# Minibinder substitutions against a Lysobacter Knr4/Smi1-like domain-containing protein

Target sequence: MYRARIIDAGLEGHLPIQGLSPKQIADIEAAQGVVVPSAYRDFLLECGESAGLLCNDAEFFYPALKYLKQDLQEILNDDDEDVRGFEFDLPPNALVIGSYQGRQHDYLICDGTNDPPVHRLVIMKGSTQLHESFTYYIARMIGSYQKAQQDS

Starting binder: SRERRERYLALLRRQLEALEAGLQAPMTMFDPDGDDDGGELRIYSPSDPEARRLLEAEIARVEAYLASR

Modelled complex:
Amino acid sequence: MYRARIIDAGLEGHLPIQGLSPKQIADIEAAQGVVVPSAYRDFLLECGESAGLLCNDAEFFYPALKYLKQDLQEILNDDDEDVRGFEFDLPPNALVIGSYQGRQHDYLICDGTNDPPVHRLVIMKGSTQLHESFTYYIARMIGSYQKAQQDS
Amino acid sequence: SRERRERYLALLRRQLEALEAGLQAPMTMFDPDGDDDGGELRIYSPSDPEARRLLEAEIARVEAYLASR
Repeated sequence: MYRARIIDAGLEGHLPIQGLSPKQIADIEAAQGVVVPSAYRDFLLECGESAGLLCNDAEFFYPALKYLKQDLQEILNDDDEDVRGFEFDLPPNALVIGSYQGRQHDYLICDGTNDPPVHRLVIMKGSTQLHESFTYYIARMIGSYQKAQQDS
Repeated sequence: SRERRERYLALLRRQLEALEAGLQAPMTMFDPDGDDDGGELRIYSPSDPEARRLLEAEIARVEAYLASR
């Protein structure tokens, strides 16, 4: 499903589309202390290792997914120049699914919802609900990357 | 931590290498001059020269940080 949509959007390019094993998904669950929602699990099984050009420039894939929550917690608790004075309490049941340049972090709340909303934390600005579901978020990301690629 | 910054730098360097090899891929880069100050992440066309400038600037920023530590 995701593989065909990525290819149809012209986003395979020079990079592979590869999924994760159930063990790799379990490693993410253990590292982030959550149960992965079923909609996101479906994405990880098809594309969790790589998704062609989609989000190719972000920390969005395995093995980075094992570190994203720890990395964000480190950023939020560290008094370095980039985050000085910013305070945010990341929910313990958050699953961090993407990080862009350490400034933008997309996450899900793992509360048993199969296709939960995606939240976006922007360092120094705060968090907002970006999209009402993970499946909508991915469709919008595919569209955005497709448009950028077509403008080449 | 140094390890986090090094993983991030490796990602940025892979992007620059692909760009120098002529491989066309969209790039999401932080634009500090973006709307409503505080900057914003934007997805750039592979052909947009601003993306390369921002990528090189970010690499330099991370390299300087690591050198100071």

All structures and binding outcomes here are computed by modelling the interface, not measured.

## P46A

P46A leaves predicted affinity about level with the template, the best design so far and initially the starting binder. The binder's loop residue Pro46 rests against target Gln149 and Ser152, whereas alanine only grazes Ser152. Binder Ser45 gains packing there, perhaps compensating.

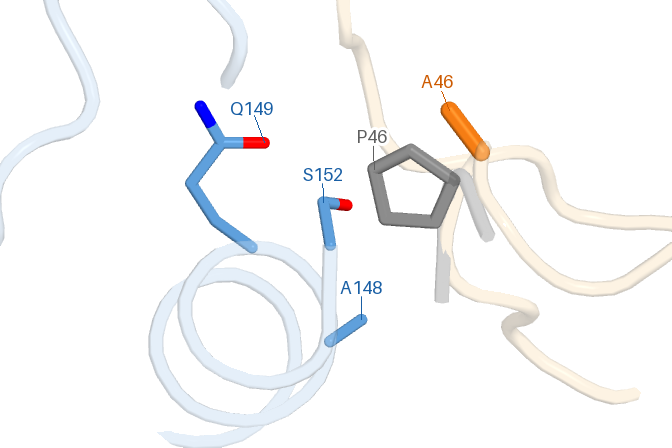
P46A beside target Ala148, Gln149 and Ser152, with the old side chain gray, the new one orange and target residues blue. Each close-up shows one of several predicted models, with close polar atoms joined by dashes; a bond that most other predictions lack is treated as absent in the text.

## R5F+F30E

With R5F+F30E, the modelled interface holds steady. In the binder's first helix, phenylalanine cannot replace Arg5's salt bridge to target Asp80. In a binder loop, Glu30 adds a salt bridge to target Arg103 but loses Phe30's backbone hydrogen bond to target Gln101. Gains and losses may cancel.

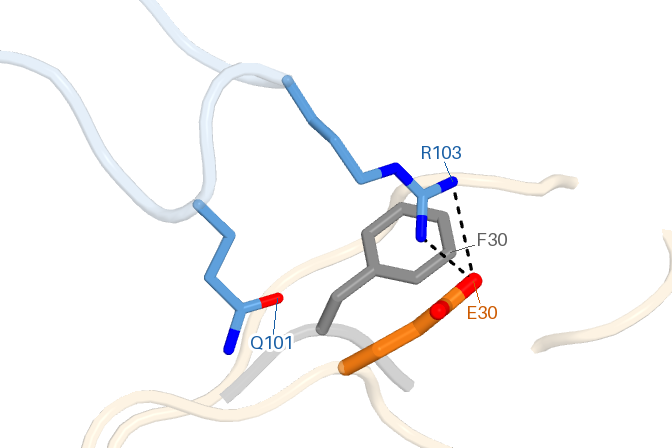
F30E with target Gln101 and Arg103.

## A25Q

A25Q is not expected to shift affinity appreciably. The binder's loop alanine scarcely reaches the target, while the longer glutamine hydrogen-bonds to target His14 and Asn56. These extra bonds do not earn the mutant a place as template.

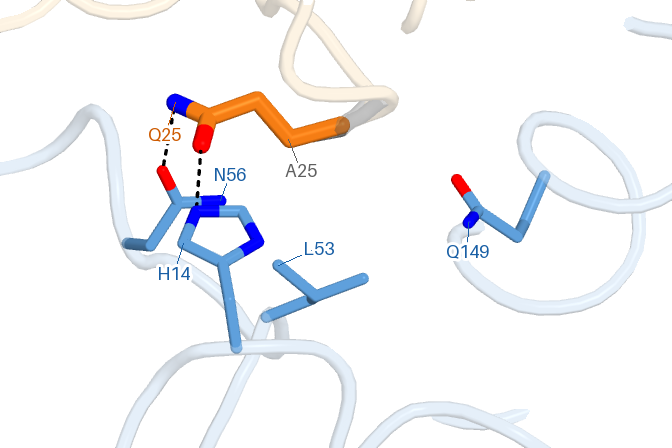
A25Q among target His14, Leu53, Asn56 and Gln149.

## R69E

Predicted binding is essentially unchanged by R69E. Neither side chain at the binder's C-terminus makes lasting target contact, which probably explains why reversing the charge is tolerated.

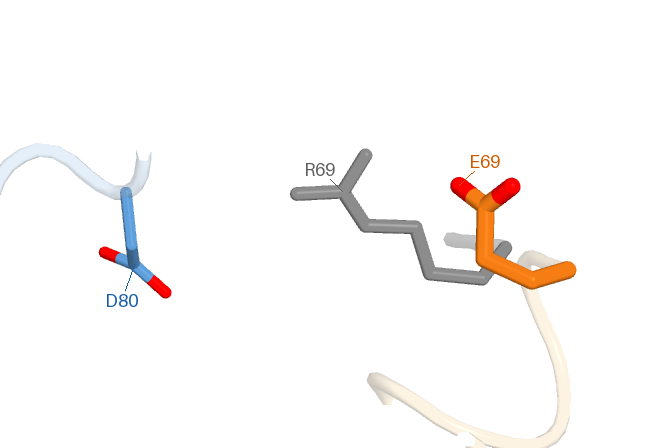
R69E with target Asp80.

## F30Y

F30Y makes little difference to the modelled interface. Like phenylalanine, binder Tyr30 lies against target Arg103 and bonds through its backbone to target Gln101. The added hydroxyl finds no partner.

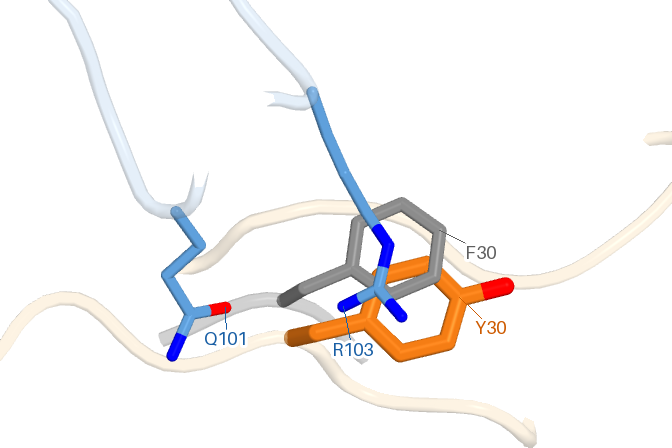
F30Y with target Gln101 and Arg103.

## I43T

The I43T mutant matches the template in predicted affinity. On the binder's second strand, Ile43 covers Ser144, Tyr145 and Ala148 of a target helix. The smaller, more polar threonine keeps the latter two contacts, which apparently suffice.

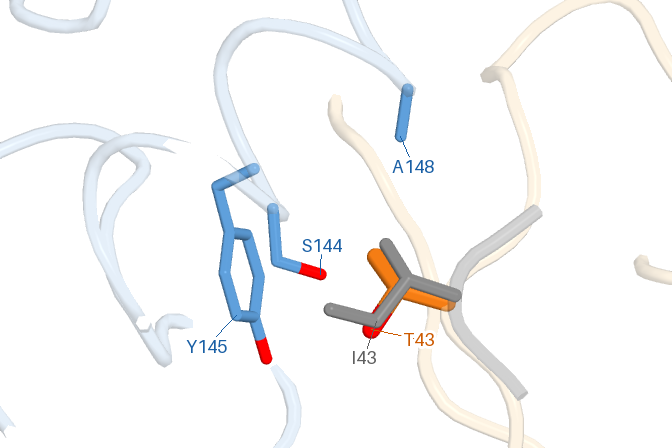
I43T against target Ser144, Tyr145 and Ala148.

## L23F

L23F has no clear effect on predicted binding. The binder's loop leucine touches target His14, while the bulkier phenylalanine settles against nothing on the target. That contact seems dispensable.

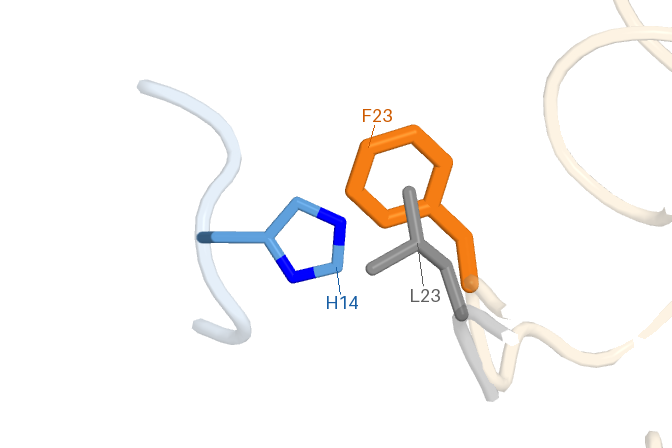
L23F with target His14.

## Y8H

Expected affinity stays similar with Y8H. In the binder's first helix, histidine keeps Tyr8's packing on target Gln101 but not its hydrogen bond. New links from binder Thr28's backbone to Gln101 and from binder Arg7 to target Glu59 may offset the loss.

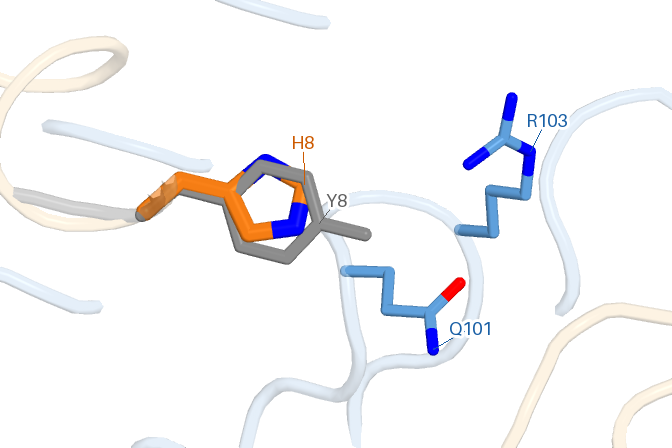
Y8H with target Gln101 and Arg103.

## Y8Q+P46H

Together, Y8Q+P46H leave the modelled interface about as good as before. Binder Gln8 still packs on target Gln101 and hydrogen-bonds to its backbone, so a ring appears unnecessary here. Binder His46 keeps proline's contact with target Ser152 but releases Gln149.

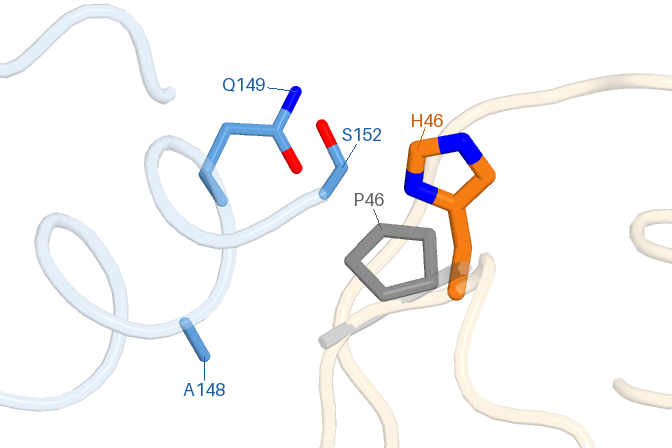
P46H near target Ala148, Gln149 and Ser152.

## R7H

R7H is predicted to diminish binding. From the binder's first helix, Arg7 lies along target Tyr67 and forms a salt bridge with target Asp71. Histidine, shorter and mostly uncharged, does neither and merely brushes target Pro63 and Ala64. Binder Arg4 picks up salt bridges to target Asp71 and Glu59, yet these do not make up the loss, suggesting that position 7 needs arginine's reach and charge. The template stays.

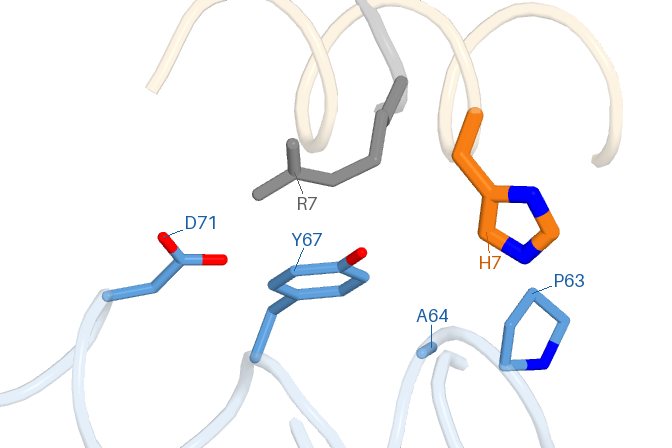
R7H with target Pro63, Ala64, Tyr67 and Asp71.

## Y44W

Y44W neither raises nor lowers predicted affinity noticeably. Both aromatics on the binder's second strand only skim target Ala148, so the larger ring adds no useful packing.

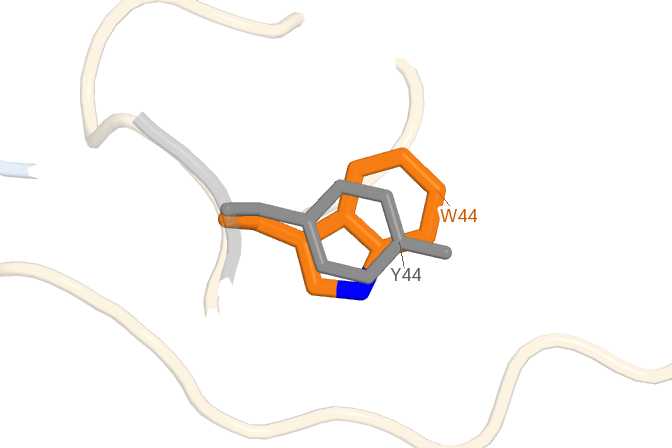
Close-up of Y44W, with no target residue near enough to draw.

## M29I+R61Q

The modelled interface deteriorates with M29I+R61Q, and the pair is dropped. Position 29, on the binder's first strand, hardly meets target Gln101 with either side chain. In the second helix, Gln61 gives up Arg61's salt bridge to target Asp82, though it also removes a positive charge near target Arg103.

That bridge is a tempting explanation, but it also disappears in the neutral R5F+F30E and R69E mutants. The contacts do not settle which substitution is responsible.

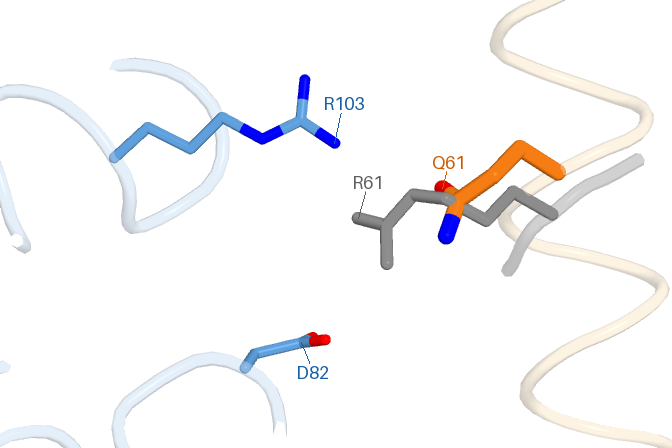
R61Q with target Asp82 and Arg103.

## S47P

Predicted affinity increases with S47P, and this mutant becomes the template. The binder's loop serine touches target Ser152, whereas proline has no stable target contact. Elsewhere, binder Asp35 gains a salt bridge to target Lys125, binder Leu11 shifts from target Asp57 toward Glu59, and some other packing is lost. Proline restricts the backbone and may steady the loop, but the contacts give no direct explanation.

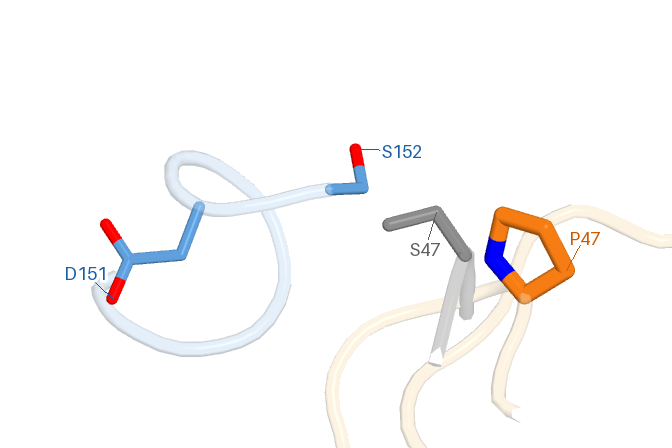
S47P with target Asp151 and Ser152.

## A25Q with Pro47 in place

On the new template, A25Q again leaves predicted binding much the same. Binder Gln25 reaches farther than alanine, packing on target Leu53 and Asn56 and hydrogen-bonding to both, to Leu53 through its backbone. The bridge from binder Asp35 to target Lys125 disappears, and the substitution is not kept.

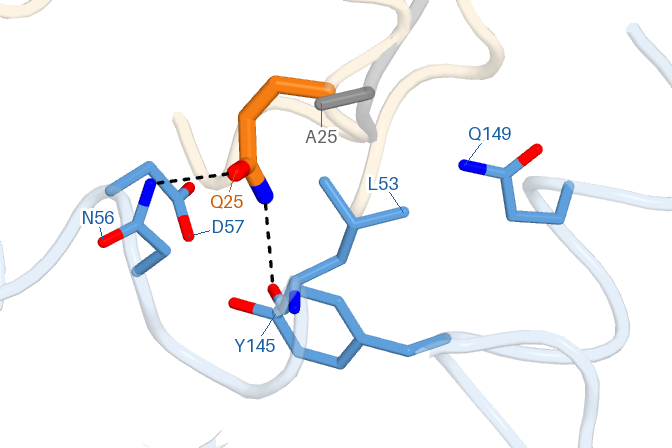
A25Q among target Leu53, Asn56, Asp57, Tyr145 and Gln149.

## Q24K

The modelled interface is largely indifferent to Q24K. This binder loop position hydrogen-bonds to target Gln149 through its backbone, which lysine does equally well. The new charge finds no partner.

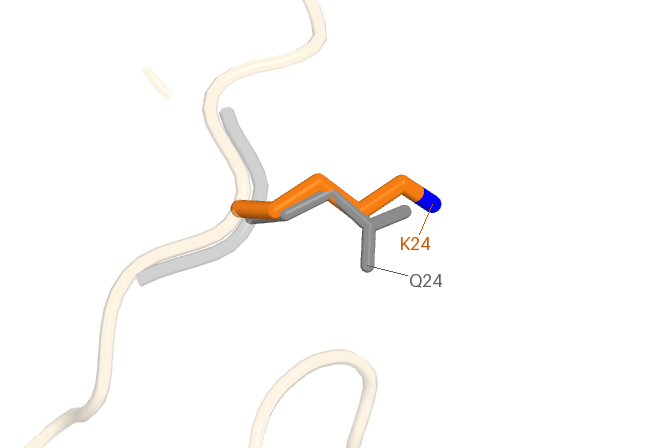
Close-up of Q24K, with no target residue within drawing range.

## L11V

L11V is expected to preserve affinity. In the binder's first helix, Leu11 packs on target loop residues Ala58 and Glu59, and the shorter valine reaches only Glu59. Binder Arg4 and Arg5 gain salt bridges to target Asp78, possibly balancing the reduced packing.

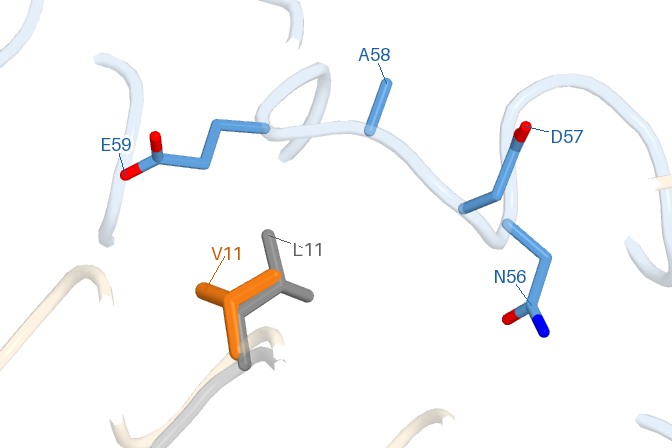
L11V beside target Asn56, Asp57, Ala58 and Glu59.

## T28N

T28N is predicted to boost binding greatly, and the mutant takes over as template. On the binder's first strand, both threonine and asparagine hydrogen-bond to target Asp57 and Tyr145, bond through the backbone to Asp57, and pack on target Tyr100. Elsewhere, binder Phe30 gains packing on target Gln101, while binder Asp35 loses its salt bridge.

Unchanged partners cannot account for so large a gain. Asparagine's amide reaches farther than threonine's hydroxyl and has separate donor and acceptor groups, so it may satisfy the same partners with better geometry.

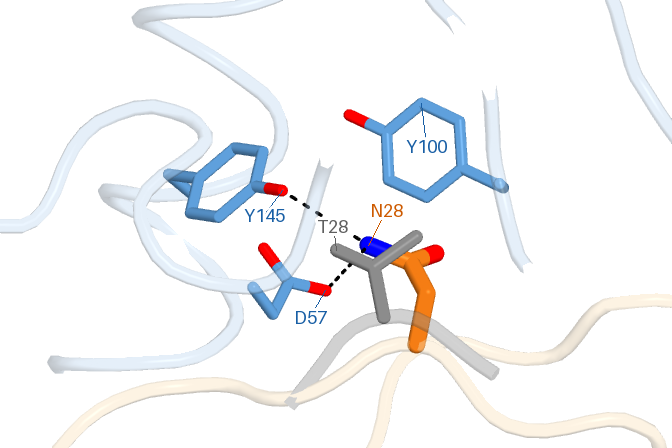
T28N with target Asp57, Tyr100 and Tyr145.

## L11F+A25Q

L11F+A25Q is expected to enhance affinity, and both substitutions are carried forward. Binder Leu11 touches only target Ala58 in this template, whereas phenylalanine spreads across Asp57, Ala58 and Glu59. Binder Gln25 replaces alanine's glancing contacts with packing and a hydrogen bond to target Asn56. Binder Gln15 also bonds to the Asn56 backbone, while binder Gln24 loses its bond to target Gln149.

A25Q alone was neutral twice, which hints that the broad ring matters. However, L11F is never tested alone, nor A25Q alone on this template, so the gain belongs to the pair.

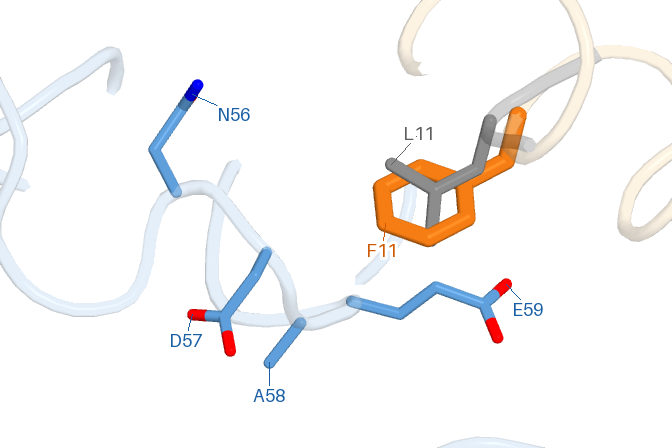
L11F beside target Asn56, Asp57, Ala58 and Glu59.

## The resulting design

The best design carries L11F+A25Q+T28N+S47P. Its interface is modelled with confidence, and its predicted binding is far better than the starting binder's.

Final binder: SRERRERYLAFLRRQLEALEAGLQQPMNMFDPDGDDDGGELRIYSPPDPEARRLLEAEIARVEAYLASR

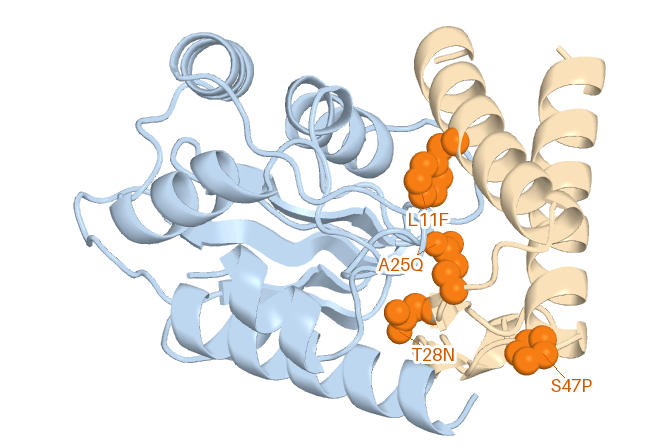
The final complex, with the target pale blue, the binder pale orange and the substituted side chains as orange spheres.

## What the target wants

The predictions favor a binder that engages the target loop from Asn56 to Glu59. The strongest preference is for asparagine at binder position 28, bonding to target Asp57 and Tyr145 beside Tyr100. They also favor an aromatic Phe11 over that loop together with a polar Gln25 at target Asn56, and proline at binder position 47, probably for backbone shape.

Toward the acidic target helix, they favor a long positive side chain at binder position 7, meeting Tyr67 and Asp71. Binder Arg4 and Arg5 add salt bridges to target Glu74, Asp78 and Asp80, though Arg5 is replaced in one neutral pair. Nonpolar packing comes from binder Pro26 and Ile43 around target Tyr145 and Ala148, Leu41 on target Tyr100, and Phe30 on target Gln101 and Arg103. Of these, positions 30 and 43 tolerate change, while 26 and 41 are untested.

The predictions argue against histidine at binder position 7 and against combining M29I+R61Q. They show no reward for extra bulk at binder positions 23 and 44, or for charge changes at 24 and 69, where the new side chains barely engage the target, if at all.